Tuning a minibinder against a RelE/ParE family toxin

The starting design is an 89-residue helical minibinder that lies along the helical face of its target, a RelE/ParE family toxin of a type II toxin-antitoxin system from Caulobacteraceae. All structures and binding changes described here come from computation, and none was measured in the lab.

Target sequence: MRRLDITARARRDTAAALRDSLRNFGPVAVDRYILLIEQAYADLCADPERPGARPDPEISPDLRLYPLRLSRMRVPPEDRVGRPRHIVAFRFDGATVRIVRLLHDGMDLPRRLG

Starting binder sequence: MSEKEKKEKIIKELEELVEILEKKSKKPIYKNSELYEIASLLKIKLKYLKGEISKEESKNELINFLKEHFPELDEPDIADFIIDMYKNN

The two are predicted to dock like this:
């Protein structure tokens, strides 16, 4: 099990995502989104090469992308986010998973990461 | 919607979010927990938006927080973080 390291920039991304969730869907949606994010990070720490955790060398040679939706079914049904829109950008080594960004799927990823 | 009304709406949203995050972060140990750090950043921004501290005071609070909690950040990274924090959001 790898250590989890979350960058300052990823924390700011998370704040923006949770603010959007609160604005659009209310406080229960925020609770659900927090659970999903925590589940996704745990899943990556257990296996950073899990299905859907794909490299994107055209954006950055050492970043991997993992859509939050791929951890959705590992959250209890009553607490699930219906259509999560964010993608985790991360790096890892033998000891650590580092969360670099939490990106909205509507973003221009090459511009934002390149 | 007036600029004052937009600002009041943002303040209300951030106050509610901070309350949610603080409540969740009170669980005794979240090693690597991001909730406390997110709430702390938002509280600094809230103090500025509510007029309780100046822009310069809030920048200094952000700098001190980032140095304490993210010691790997260098001065250019801190500067960029602060610029982004004060963009209209």

The binder's first helix runs past the target's L18, R19, L22 and R23 and reaches its D31 and I34. The second helix covers the target's R11, T14 and A15, while binder F70, in a loop, and F81, in the fourth helix, meet at the target's A8. Each trial changes the best design so far, called the reference, and is compared with it. Changes are always to binder residues.

The first trial is L41M, at a second-helix leucine with no consistent target contact. The variant is predicted to bind far worse, and no reliable placement emerges for it. The contacts do not explain why.

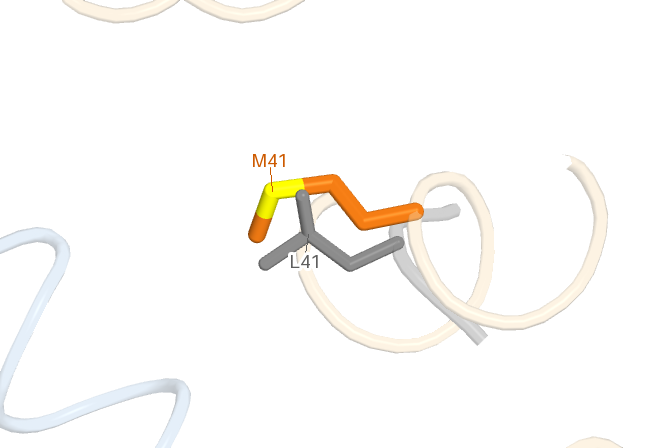
L41M overlaid on the reference pose with no target residue near enough to draw, in the close-up colours of gray for old side chains, orange for new and blue for the target. Only one of the repeated predictions is pictured each time, with dashes for its possible hydrogen bonds; the description keeps to bonds found in a majority of the models.

Next comes L21N/N32D/F81V. Binder L21 grazes the target's L18 and I34, N32 grazes its L4, and F81 rests against its A8 and R12. The set is predicted to be strongly deleterious and yields no trustworthy pose. Shrinking the aromatic ring and making a leucine polar may both remove useful nonpolar surface, but the effects cannot be separated.

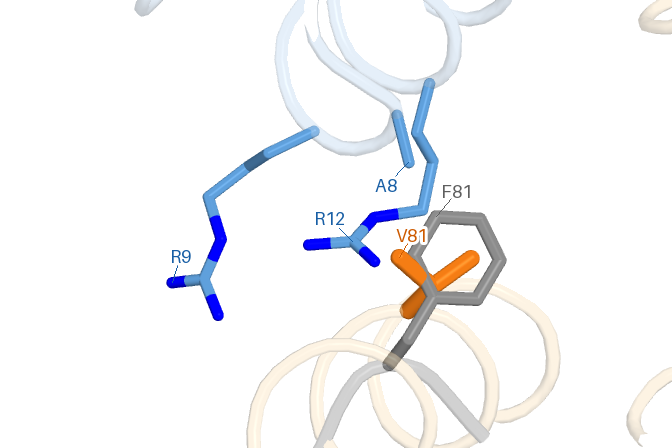
F81V overlaid on the reference pose, with target A8, R9 and R12.

I10W/L17Y/F70M alters I10, which lies against the target's R19, L17, against its L18 and R19, and F70, against its A8 and R11. This variant ranks far worse, with its position on the target uncertain. Two bulky rings may crowd the first helix's contact face, though losing the ring at position 70 could matter too.

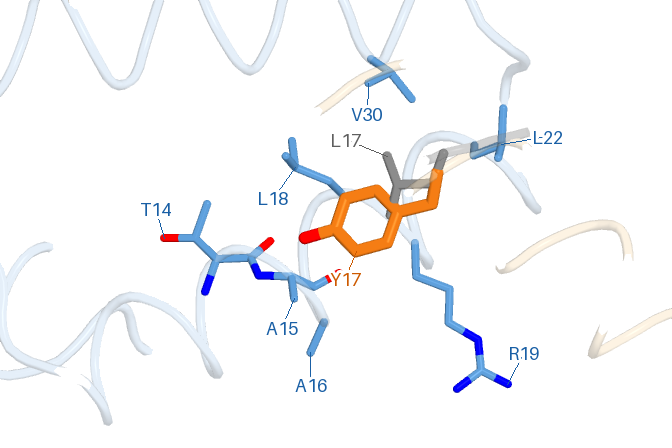
L17Y overlaid on the reference pose, among target residues including L18, R19 and L22.

I38L changes a second-helix residue nestled against the target's R11, T14 and A15. The result is a poorer predicted binder without a dependable pose. Leucine has the same size as isoleucine but branches farther from the backbone, so shape probably matters here.

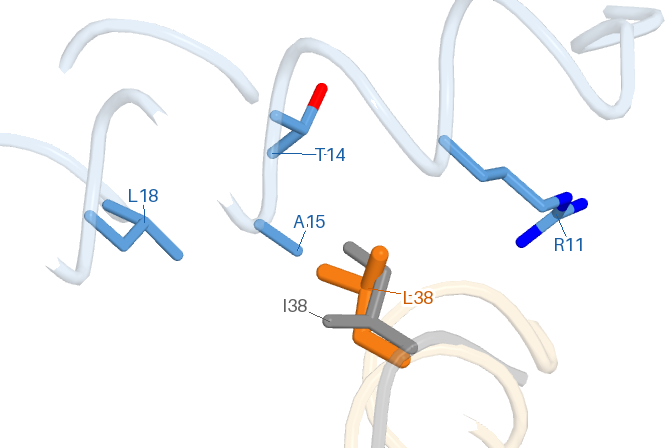
I38L with target R11, T14, A15 and L18.

N89M replaces the binder's last residue, which has no lasting contact with the target. It is predicted to destabilize the complex greatly. No credible pose results, and the contacts offer no reason.

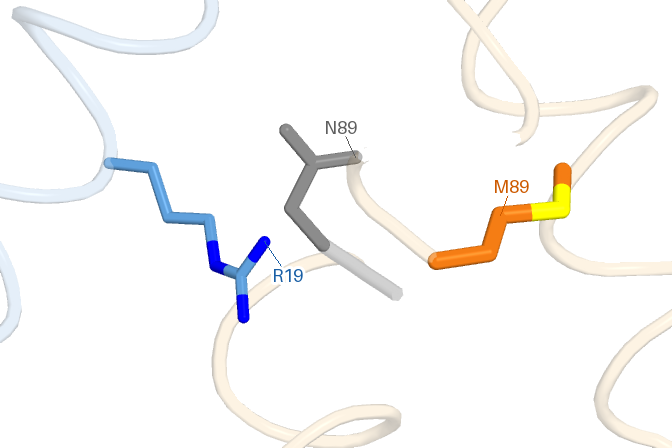
N89M overlaid on the reference pose, with target R19.

K9E/I29K/L41M changes positions in the first helix, the following loop and the second helix, none in steady contact with the target. The combination is predicted to bind far better and becomes the reference. M41 now leans on the target's R11, K29 brushes its L35, and E9 makes no regular contact. Binder I20 loses the target's V30, and binder E34 its hydrogen bond to T14. Since L41M fared badly alone, its effect appears to depend on its companions, and no single change can take the credit.

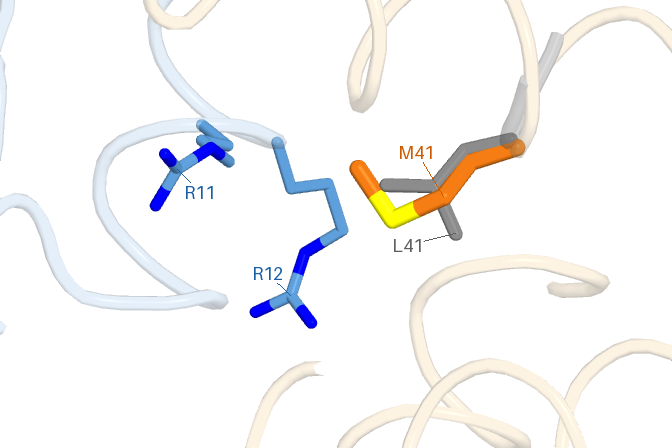
L41M with target R11 and R12.

In I10L/E13K/L42Y, the old I10 just reaches the target's R19, E13 forms salt bridges with its R19 and R23, and L42 sits against its A15. The variant ranks worse. Y42 gains a hydrogen bond to the backbone of target A15, but L10 loses contact and K13 trades the salt bridges for packing against target L22. Putting a positive charge near these arginines is a plausible cost.

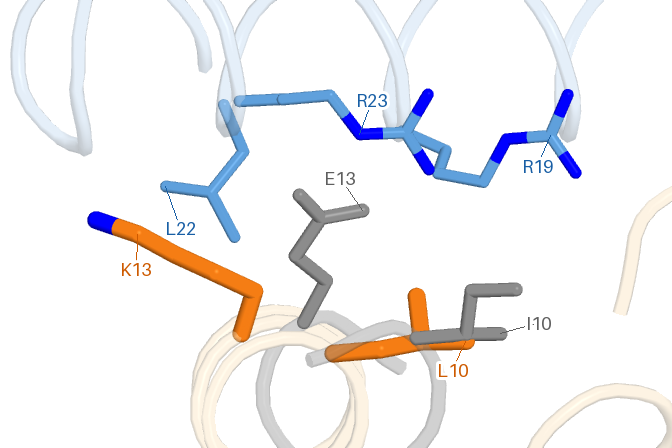
E13K and I10L with target R19, L22 and R23.

L21N/E37D/D77S revisits L21, at the edge of the target's L18 and I34. It also alters E37, which packs and forms a salt bridge with the target's R11, and D77, which skims its R9. The set is predicted to be strongly deleterious. The binder shifts, and none of the new residues holds a target contact. Aspartate keeps glutamate's charge but may be too short to reach that arginine, one of several possible causes.

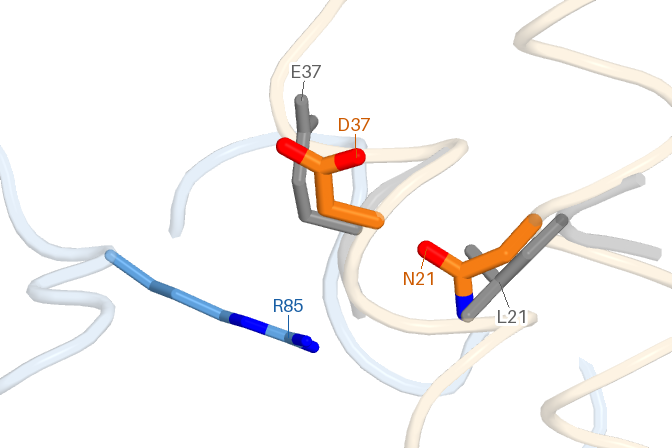
E37D and L21N, with the old binder overlaid on the new pose and target R85 drawn.

K24H replaces a first-helix lysine that lies against the target's D31 and I34 and forms a salt bridge with the aspartate. It is predicted to bind worse. Histidine keeps both neighbours and hydrogen-bonds to target D31, while binder K23 takes up a salt bridge there. A short, mostly neutral ring seems an incomplete substitute for a long, charged side chain.

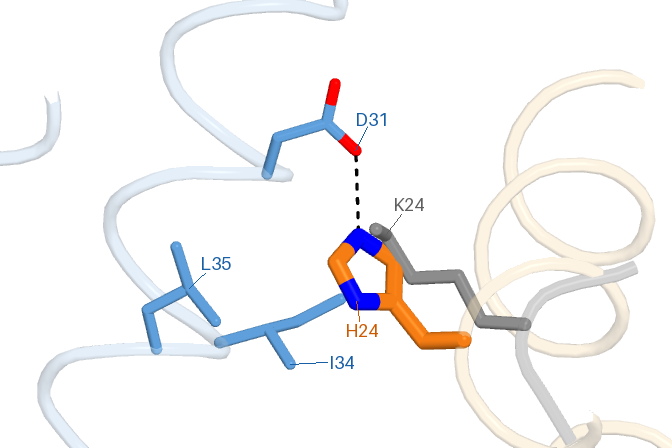
K24H with target D31, I34 and L35.

L14R/K24D/L73Y changes the same lysine, along with L14 and L73, which lightly touch the target's R19 and A8, respectively. The variant is a far poorer predicted binder and cannot be placed reliably. R14 would face a target arginine and D24 a target aspartate, so repulsion is a likely contributor.

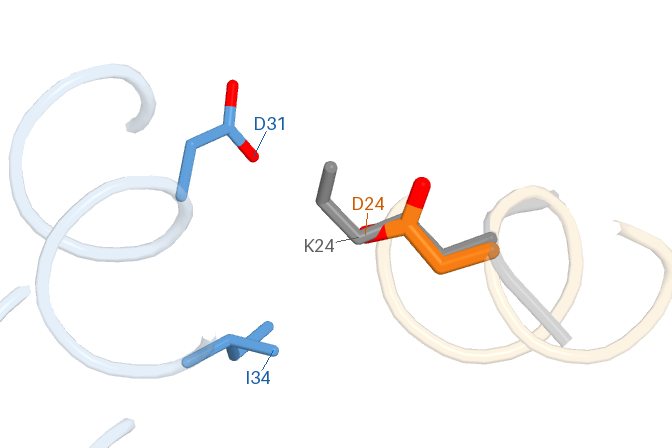
K24D overlaid on the reference pose, with target D31 and I34.

Y86F removes the hydroxyl from a fourth-helix tyrosine that has no regular target contact. It is predicted to be beneficial, and the reference now carries it with K9E/I29K/L41M. F86 also stays off the target, so the effect is probably indirect, perhaps through the binder's own packing. Binder E13 now packs against target R19, I20 regains target V30, and E34 recovers its hydrogen bond to target T14. In exchange, the contacts of binder M41 and L42 fade, as does a salt bridge from binder D84 to target R12.

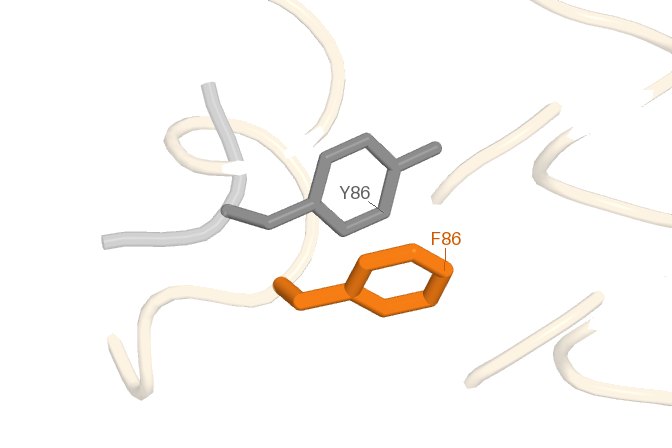
Y86F, with no target residue near enough to draw.

D84N neutralizes a fourth-helix aspartate that rests against the target's R12. It ranks far worse. N84 keeps that contact, but nearby binder D80 loses its salt bridge to the same arginine, and L73 leaves target A8. Negative charge here may help seat the helix even without a direct salt bridge of its own.

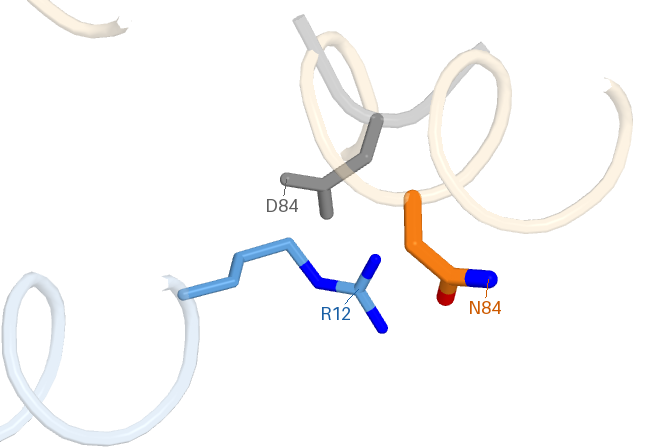
D84N with target R12.

K45Y replaces a second-helix lysine that sits close to the like-charged R19 of the target. It is predicted to destabilize the complex markedly. The tyrosine finds no steady partner, and although other packing appears, the contacts gained with Y86F disappear. Relieving an apparent repulsion is not enough, possibly because the ring disturbs how the helices sit.

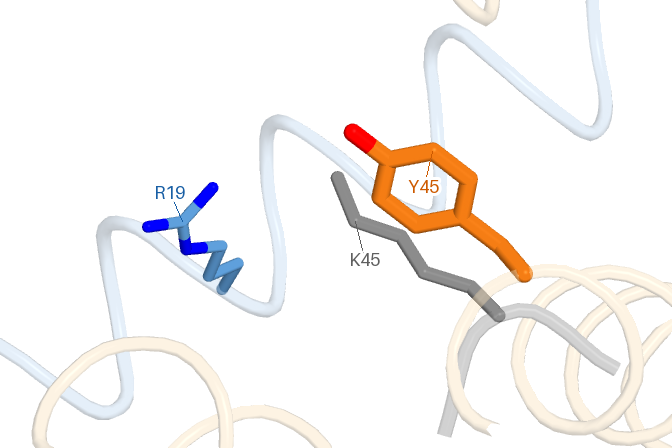
K45Y with target R19.

L21Y changes, by itself this time, the leucine that grazes the target's L18 and I34. The variant is predicted to bind far worse and has no convincing pose. Together with the variants containing L21N, this suggests a spot suited to a medium-sized nonpolar side chain, despite its light contact.

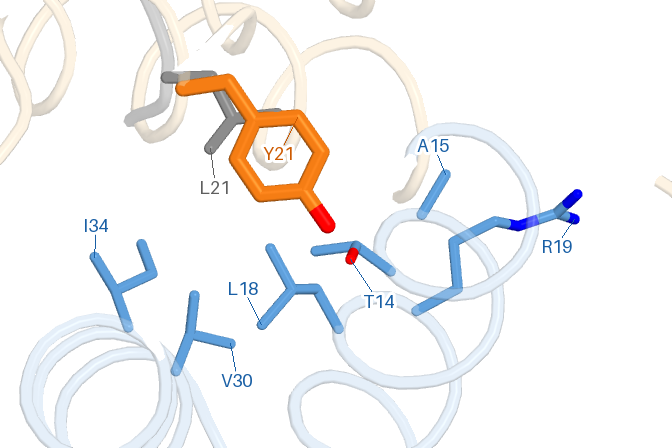
L21Y overlaid on the reference pose, among target residues including L18, V30 and I34.

E34L/M41L/D77S alters E34, which lies against the target's I6, R11 and T14 and hydrogen-bonds to the threonine. It also reverts M41, now only brushing the target's R11, and removes the salt bridge from D77 to its R9. The set is predicted to be highly deleterious. L34 retains only target I6, while L41 and S77 have no steady contact. Removing two acids from this arginine-rich face probably hurts, though the reversion may contribute.

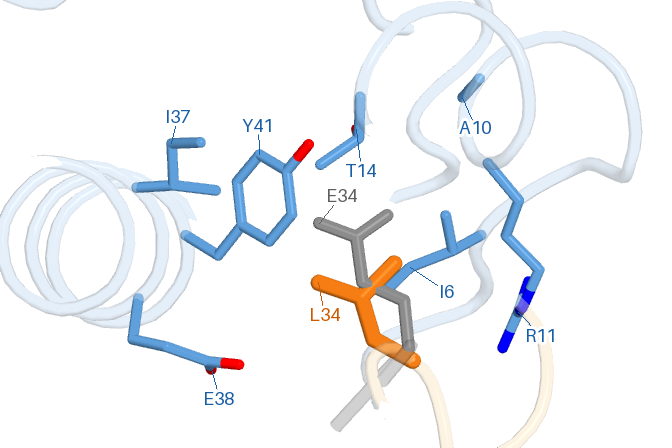
E34L among target residues including I6, R11 and T14.

F70L replaces the loop phenylalanine that spans the target's A8 and R11. The result is a far poorer predicted binder. Leucine touches only the arginine, and binder E37 loses both its packing and its salt bridge there. The ring may bridge the two target residues while holding the arginine in place.

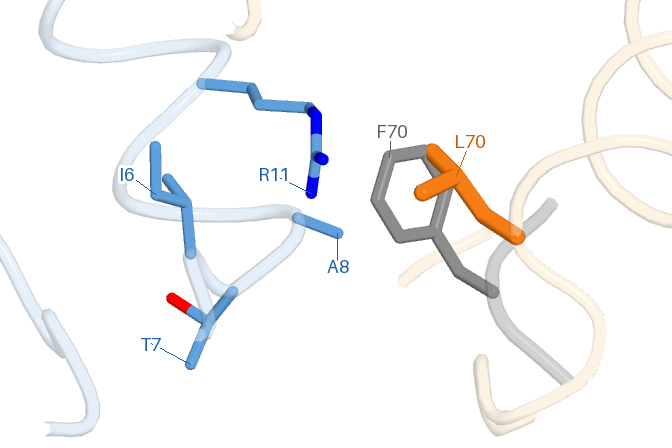
F70L with target I6, T7, A8 and R11.

The best design overall is K9E/I29K/L41M/Y86F, which ranks far better than the start and has a confidently predicted interface.

Final binder sequence: MSEKEKKEEIIKELEELVEILEKKSKKPKYKNSELYEIASMLKIKLKYLKGEISKEESKNELINFLKEHFPELDEPDIADFIIDMFKNN

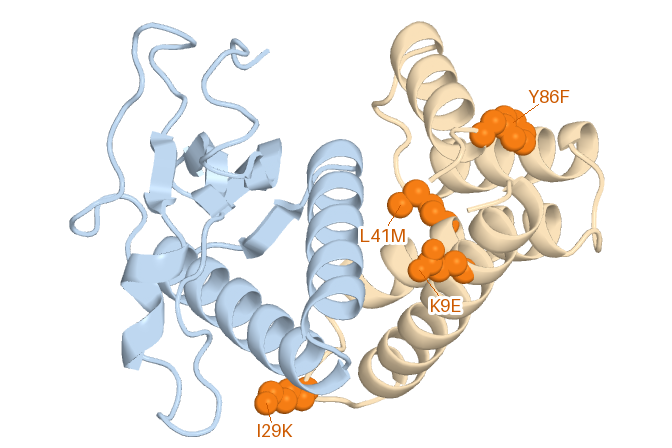
The final complex, with the target in pale blue, the binder in pale orange and the side chains that differ from the start as orange spheres.

Against this target, the predictions favor acidic side chains facing its arginines: binder E13 toward target R19 and R23, E37 toward R11, and D77, D80 and D84 around R9 and R12. They also favor a long positive residue at binder position 24, opposite target D31. Changes at 24 and 84 were tested alone, whereas support for the others rests on contacts or combined changes.

Among these charges, the predictions favor closely fitted nonpolar groups: isoleucine at binder position 38 over target T14 and A15, phenylalanine at 70 across target A8 and R11, and leucine at 21. Binder L17, I20 and F81 add packing, and E34 supplies a hydrogen bond to target T14. The predictions disfavor removing the acids, placing new like charges face to face, and introducing tyrosine at 21 or 45. Positions outside the main contacts deserve care as well, since every change carried forward lies at one, and others there rank far worse.